Side-chain replacements in a minibinder against a putative dehydratase

The target is a putative (3R)-hydroxymyristoyl-acyl-carrier-protein dehydratase from Pseudomonadota.

Target sequence: MPLDRDWIAQRIPHAGAMCLLDRVLTWDAGRLRCVAVSHLSPGNPLRAGGRLSVVCGIEYAAQATAVHGALRSAGEGEAPRSGFLVSVRDVEFHVRRLDTLDGDLVVEVECLTGDGNDALYRFRLLAADGRELLTGRLAVRLDAEAGEGGVKP

Starting binder sequence: MKVKTYEDKDGNQLIVVLDDDDKLIASAYISKSGHIHVNHDDDGKVLLPEEPDKPKYVTLDELEKYGFKEI

Backbone model:
Amino acid sequence: MPLDRDWIAQRIPHAGAMCLLDRVLTWDAGRLRCVAVSHLSPGNPLRAGGRLSVVCGIEYAAQATAVHGALRSAGEGEAPRSGFLVSVRDVEFHVRRLDTLDGDLVVEVECLTGDGNDALYRFRLLAADGRELLTGRLAVRLDAEAGEGGVKP
Amino acid sequence: MKVKTYEDKDGNQLIVVLDDDDKLIASAYISKSGHIHVNHDDDGKVLLPEEPDKPKYVTLDELEKYGFKEI
């Protein structure tokens, strides 16, 4: 059963056009590889001035970590947990825009450390031909209560 | 292409992308709640989201006045 956009949208707090990922290709306890096609959409909500800047790739990576977290929680028999981006470190960019790419955008995340409510990921976004577009690290915080990103009131 | 990362006292982050001549290409403001606000304006200014007492668009030289430290 494919982990497609509908599955992803049900597992992360980003609805509609803000669900940037299209499907999961592979995953295990330590990593996830997925693809997006939303960088080609004029309706992408992160576009500014009609362009999708490479810095928007950070949001793609953040969503991929949320998907990986959801998959890990389900595999361990735990309740789903929402999460939010805490910090970004060591970011490198090799292109200026994502909307000028041909083909799918590949998003890879690898969990470097993770306990309880916190996880540190390394991320890479790749063009369809394997060229690196941006790399970096994300720290995310997981909330044990389902259905809401960030801290509940 | 060069990247500078800043953080303020509240945990908000700013990612700034410069070309090799230090000209601003784009910026991403990441709020402490994880929301991203992007600007790739060619006017040489970064976007700081609206706050009651701070301007929305500032130069890199002004970032320290708004509490951002390079990290």
């Amino acid at each position: 059963m494919p982990l497609d956009r509908d599955w992803i949208a049900q597992r992360i707090p980003h609805a509609g056009a803000m669900c940037l990922l299209d499907r999961v290709l592979t995953w295990d306890a330590g990593r996830l590889r997925c693809v997006a096609v939303s960088h080609l959409s004029p309706g992408n909500p992160l576009r500014a001035g009609g362009r999708l800047s490479v810095v928007c790739g950070i949001e793609y990576a953040a969503q991929a970590t949320a998907v990986h977290g959801a998959l890990r929680s389900a595999g361990e028999g735990e309740a789903p947990r929402s999460g939010f981006l805490v910090s970004v470190r060591d970011v490198e960019f090799h292109v200026r825009r994502l909307d000028t790419l041909d083909g799918d955008l590949v998003v890879e995340v690898e969990c470097l450390t993770g306990d309880g409510n916190d996880a540190l990921y390394r991320f890479r976004l790749l063009a369809a031909d394997g060229r690196e577009l941006l790399t970096g690290r994300l720290a995310v915080r997981l909330d044990a209560e389902a259905g809401e990103g960030g801290v509940k009131p | 292409m060069k990247v500078k990362t800043y953080e303020d006292k509240d945990g908000n982050q700013l990612i700034v992308v410069l070309d090799d001549d230090d000209k601003l290409i784009a910026s991403a403001y990441i709020s402490k709640s994880g929301h991203i606000h992007v600007n790739h304006d060619d006017d040489g200014k970064v976007l700081l989201p609206e706050e009651p007492d701070k301007p929305k668009y500032v130069t890199l030289d002004e970032l320290e006045k708004y509490g951002f430290k390079e990290i």

All structures and effects described here come from computation, and none has been measured by experiment.

How should the binder replacement I30M be categorised: affinity-enhancing, affinity-reducing or affinity-neutral? It is predicted to be strongly affinity-reducing. Ile30, on the binder's third strand, rests against the target's Leu85 and Val88, and with methionine there the binder can no longer be placed reliably. This patch may prefer a compact, branched side chain to a longer, flexible one. The starting design remains the incumbent, the best design so far.

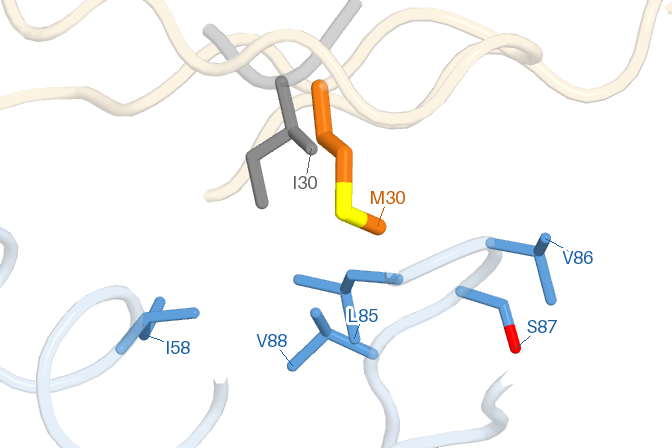
I30M beside target Leu85 and Val88, with the old side chain gray, the new one orange and target residues blue. In every panel, a dashed line is a polar contact in that particular model; the description keeps to bonds found in a majority of the models.

Suppose M1Q and V38I are introduced together. What happens to binding? It is predicted to weaken. The binder's Met1 lies along target Phe93, His94 and Val95, while its Val38, on the fourth strand, meets target Val55 and Cys56. Glutamine adds polarity and isoleucine adds bulk, so either could disturb a fit, but the variant's structure is too uncertain to show which. Neither is kept.

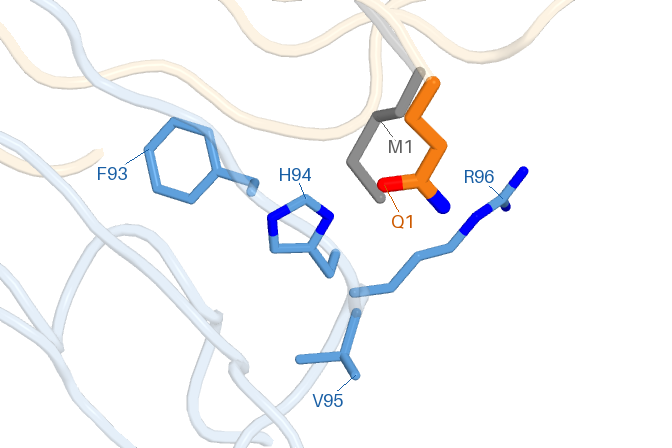
M1Q beside target Phe93, His94 and Val95.

Do A28Y, I36L and D42I reduce the binder's affinity? Yes, predicted affinity falls sharply, and no dependable complex emerges. In the incumbent, Ala28 contacts target Val55, Ile36 contacts target Ile58 and Glu59, and the loop residue Asp42 only grazes target Arg51. A tyrosine ring may not fit where a methyl group sits, although the three effects cannot be separated here.

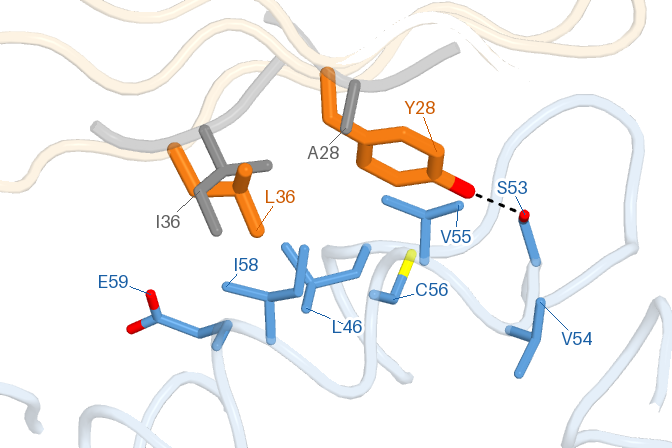
A28Y and I36L near target Val55, Ile58 and Glu59.

Is D19P affinity-enhancing, affinity-reducing or affinity-neutral? The prediction is affinity-reducing. Asp19 sits in a binder loop and hardly reaches target Arg96, so lost contact explains little. Proline removes a negative charge and restricts the backbone, either of which might be why the variant has no well-defined binding position.

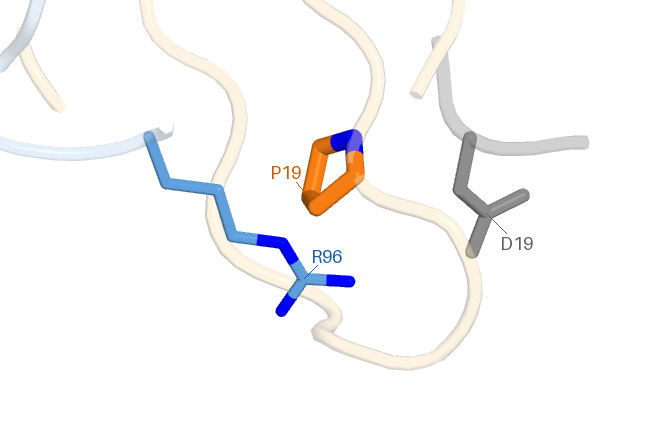
D19P near target Arg96.

What happens if the binder receives I25E and H40M? Modelled binding weakens, and the incumbent stands. On the third strand, Glu25 keeps isoleucine's contact with target Arg96 and adds a salt bridge to it. The binder's loop residue Met40 still meets target Ala48, Arg51 and Ser53, but the backbone hydrogen bond that His40 makes to Arg51 is gone. The salt bridge may not repay that loss, or the cost of stripping water from a carboxylate.

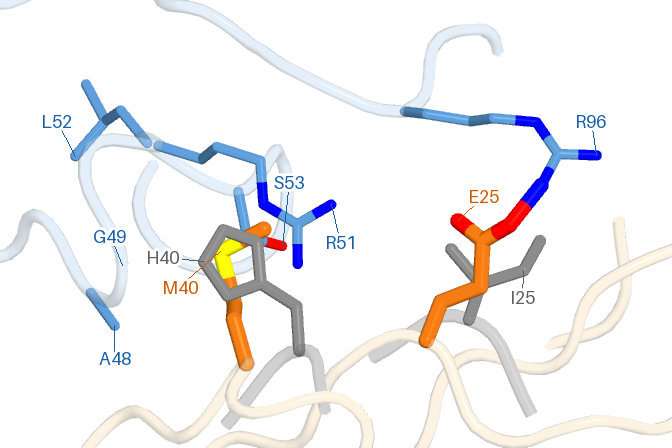
H40M and I25E with target Ala48, Arg51, Ser53 and Arg96.

Do V17L and D41L reduce affinity for the target? No, they are predicted to raise it. On the binder's second strand, Val17 touches target Phe93, whereas the longer Leu17 reaches target Val55 as well. The binder's loop residue Asp41 has no lasting contact, but Leu41 settles against target Ala48. Both add nonpolar contact, so either could be responsible. This variant becomes the incumbent.

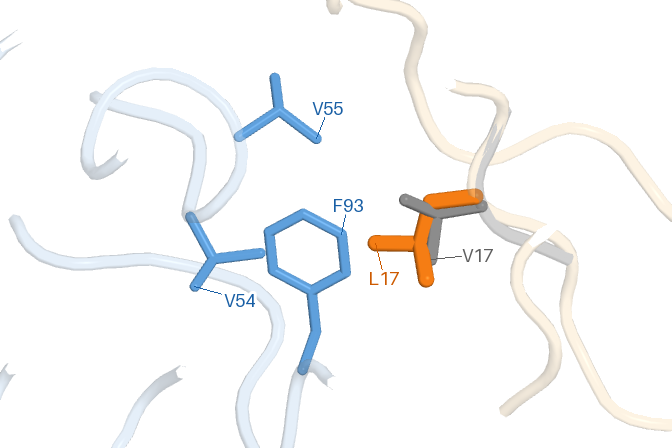
V17L beside target Val54, Val55 and Phe93.

Are L17H and S33I together enhancing, reducing or neutral? They greatly reduce computed affinity. The binder's His17 keeps target Phe93 but loses Val55, and its loop residue 33 stays at the fringe, near target Phe84 and Leu85. Elsewhere, binder Met1 leaves Phe93 while binder Val3 picks up target Val91. A polar imidazole in a hydrophobic patch is the likelier cause, and both replacements are dropped.

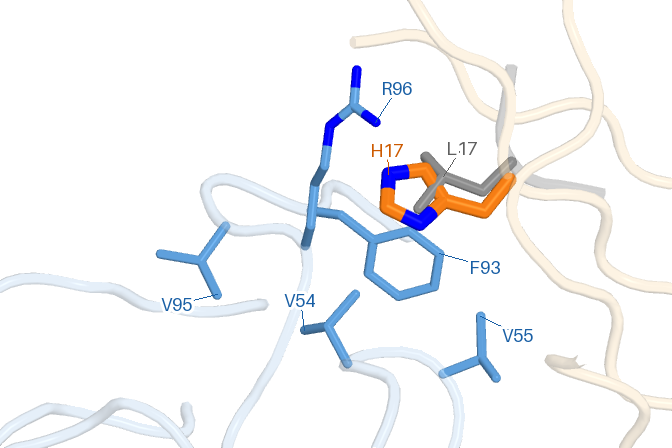
L17H beside target Val55 and Phe93.

Suppose V3I, E7K and L17F are introduced. How does binding respond? It is expected to weaken greatly. The binder's Ile3 adds target Val91, and its Phe17 spreads beyond target Val55 and Phe93 to Val54, Ile58, Val91 and Leu134. Despite these and other gains, binder Ile15, Ala28 and Val38 lose target Phe93, Val55 and Cys56 respectively, as though the ring displaces its neighbours. E7K also removes the first strand's salt bridge to target Arg89. More contact need not mean a better fit.

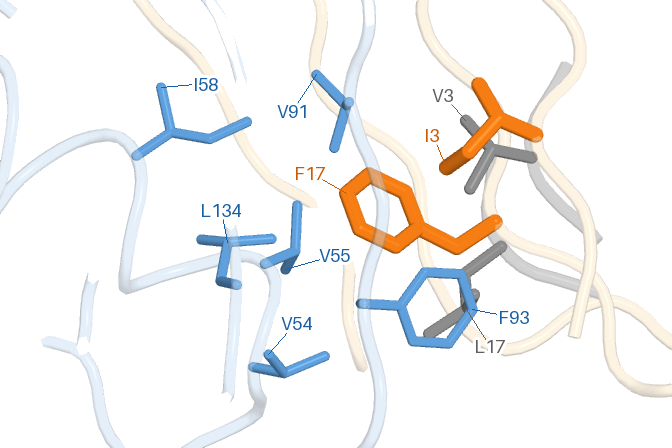
L17F and V3I among target Val55, Ile58, Val91 and Phe93.

Do E7R, Q13Y and L17K lower affinity? Yes, the predicted loss is large, and the binder's placement becomes uncertain. Each removes a chemical match. The incumbent's Glu7 pairs with target Arg89, its Gln13 hydrogen-bonds to that arginine and the backbone of target Val88, and its Leu17 covers target Val55 and Phe93. Arginine reverses a charge, tyrosine lacks the amide, and lysine brings charge to a nonpolar surface, so all three may contribute.

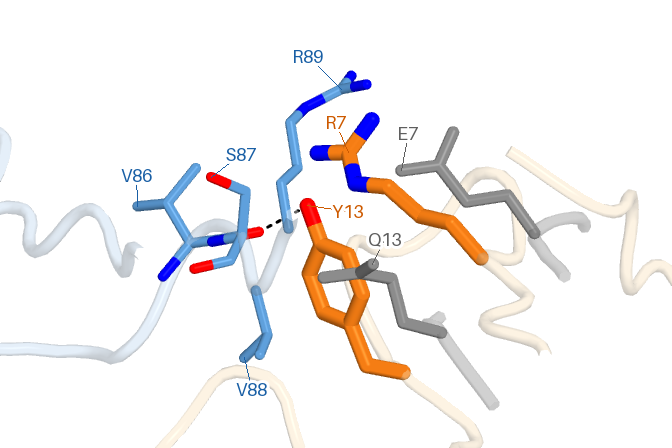
Q13Y and E7R beside target Ser87, Val88 and Arg89.

Which category fits I25Y, A26Q and I36V: enhancing, reducing or neutral? They are strongly reducing in the prediction, which offers no trustworthy bound structure. In the incumbent, Ile25 lies against target Arg96, Ala26 against target Val55, and Ile36 against target Ile58, Glu59 and Leu85. The larger side chains may crowd the third strand's contacts, while valine may leave a gap.

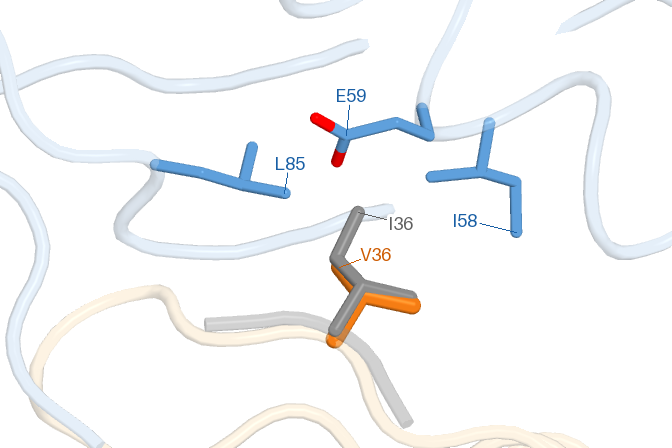
I36V beside target Ile58, Glu59 and Leu85.

What becomes of binding with E7A and D19L? It is predicted to weaken. The binder's Leu19 makes fuller contact with target Arg96 than aspartate does, but its Ala7 gives up the salt bridge to target Arg89 and has no steady partner. This again suggests that Glu7 is useful, though it is not replaced alone. The incumbent is unchanged.

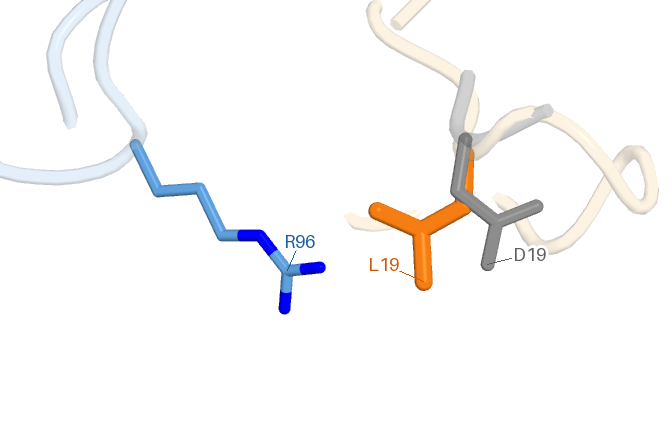
D19L beside target Arg96.

Does I36L by itself reduce the binder's affinity? No, it raises the predicted affinity, and this variant becomes the incumbent. On the fourth strand, Leu36 keeps target Ile58 but lets go of Glu59 and Leu85. Binder Leu17 and Val38 also draw away from target Val55, and binder His40 loses a hydrogen bond to the backbone of target Leu46. These contacts do not explain the gain. The result does suggest that the earlier loss with A28Y, I36L and D42I owes more to the other two replacements.

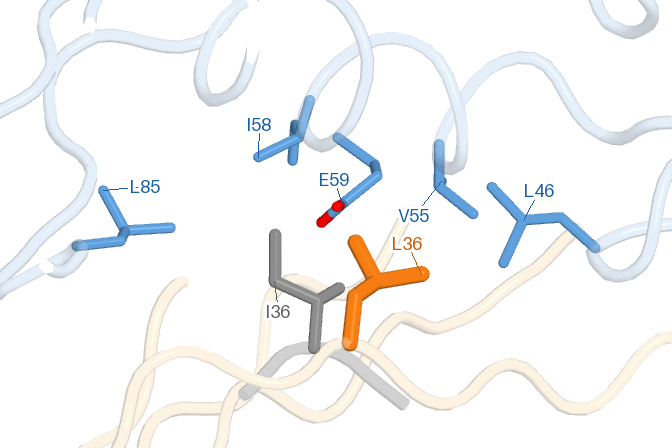
I36L among target Val55, Ile58, Glu59 and Leu85.

Should S33Y be classed as enhancing, reducing or neutral? It is computed to be about neutral. Like serine, the binder's Tyr33 only brushes target Phe84, and a new contact between binder His35 and target Gly150 brings no clear benefit. This loop position seems too peripheral for a ring to help, and Ser33 stays.

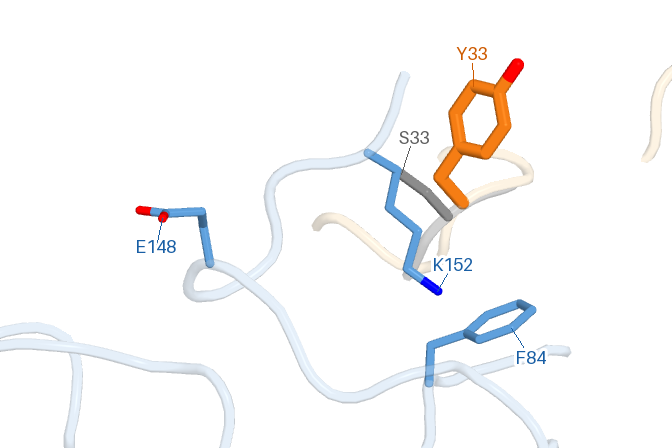
S33Y near target Phe84, Glu148 and Lys152.

Suppose the binder takes I15V, L17V and L36P. What follows? Predicted binding is much weaker, with no reliable arrangement of the two proteins. The incumbent's Ile15 and Leu17 both press on target Phe93, and valines would shorten their reach. Proline replaces the leucine that meets target Ile58 and removes a backbone NH from the fourth strand. Lost packing, a distorted strand or both could be responsible.

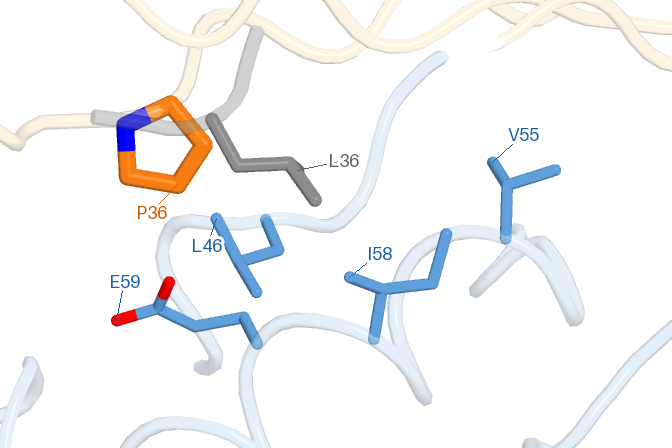
L36P near target Val55, Ile58 and Glu59.

Do V3A, I15L and H40F reduce affinity? Yes, modelled affinity drops steeply. The binder's Val3 and Ile15 both touch target Phe93, but Ala3 shifts to target Val91, and Leu15 to target Ile58 and Val91. Binder Phe40 adds target Ser53 and Cys56 to its Ala48 contact, and contacts with target Val55 and Glu59 return elsewhere. Uncovering Phe93 plausibly outweighs these additions.

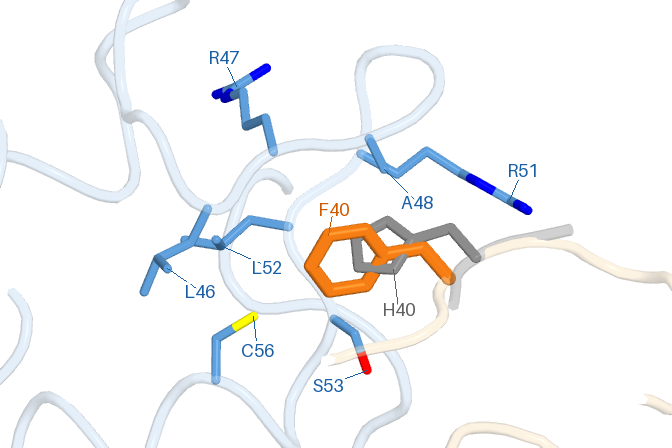
H40F beside target Ala48, Ser53 and Cys56.

Is I15Y affinity-enhancing, affinity-reducing or affinity-neutral? It is predicted to be strongly affinity-reducing. Ile15, on the binder's second strand, sits against target Phe93, and with tyrosine the binder finds no convincing position. Aromatic rings can pack well together, but this site probably lacks room for a large ring with a polar tip.

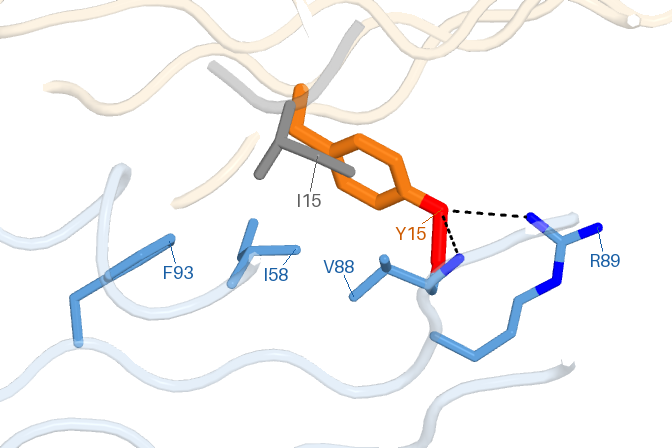
I15Y among target Ile58, Val88 and Phe93.

If V3T, V38P and H40G are introduced, what happens to binding? It is expected to improve, and the variant becomes the incumbent. The binder's Thr3 trades valine's contact with target Phe93 for packing against target Val91 and a hydrogen bond to its backbone. Binder Pro38 rests on target Cys56, which Val38 only skims in the previous incumbent. Binder Gly40 gives up target Ala48, and Leu41 takes up that contact. Threonine's hydroxyl on a valine-sized frame may help, as may a backbone reshaped by proline and glycine, but none can be credited alone.

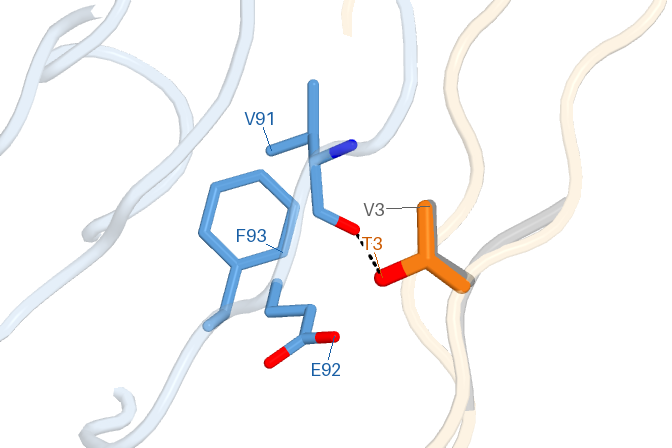
V3T beside target Val91, Glu92 and Phe93.

Does the reversal L36I now reduce affinity? No, predicted affinity stays about the same, and Leu36 is retained. The binder's Ile36 keeps target Ile58 and regains Glu59 and Leu85, while its Ala28 loses target Val55, changes that may offset each other. Leucine's earlier advantage appears to depend on the surrounding residues.

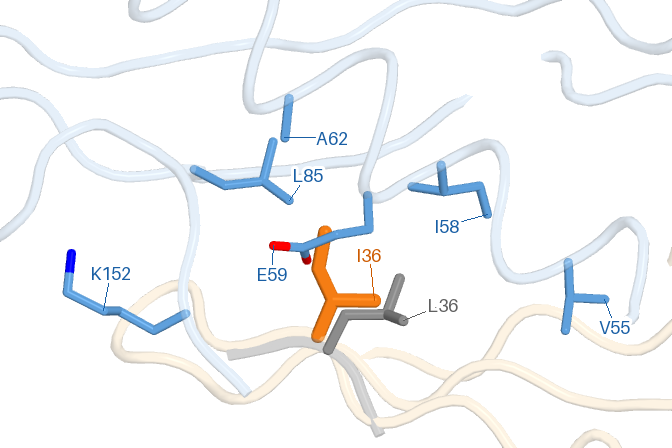
L36I among target Val55, Ile58, Glu59 and Leu85.

The best design overall carries V3T, V17L, I36L, V38P, H40G and D41L. It is predicted to bind far better than the starting design, and its interface is modelled with confidence.

Final binder sequence: MKTKTYEDKDGNQLIVLLDDDDKLIASAYISKSGHLHPNGLDDGKVLLPEEPDKPKYVTLDELEKYGFKEI

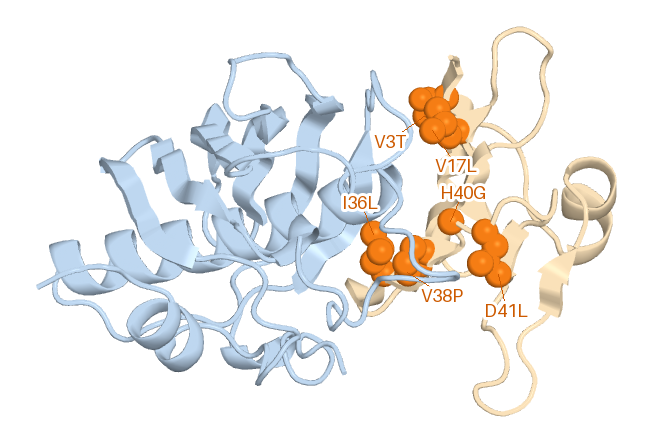
The final complex, with the target pale blue, the binder pale orange and side chains that differ from the start as orange spheres.

The predictions favor a binder that covers the target's hydrophobic surface with aliphatic side chains of the proper size. Binder Met1, Ile15 and Leu17 surround target Phe93, binder Ile30 meets target Leu85 and Val88, and leucine or isoleucine at binder position 36 meets target Ile58. Alanines at binder positions 26 and 28 sit close to target Val55. The evidence for keeping Ile15 and Ile30 is the most direct, since a single replacement at either is very costly.

Around this core, the favored polar residues have specific partners: binder Glu7 with target Arg89, binder Gln13 with that arginine and the target backbone at Val86 and Val88, and binder Thr3 with the target backbone at Val91. The binder's Pro38, Gly40 and Leu41 suit the edge near target Cys56 and Ala48, although each arrives alongside other replacements.

The predictions disfavor methionine at binder position 30, tyrosine at 15 and proline at 19. Less directly, the combined variants argue against polar, charged or aromatic residues at 17, bulk at 26 or 28, proline at 36, and loss of the negative charge at 7.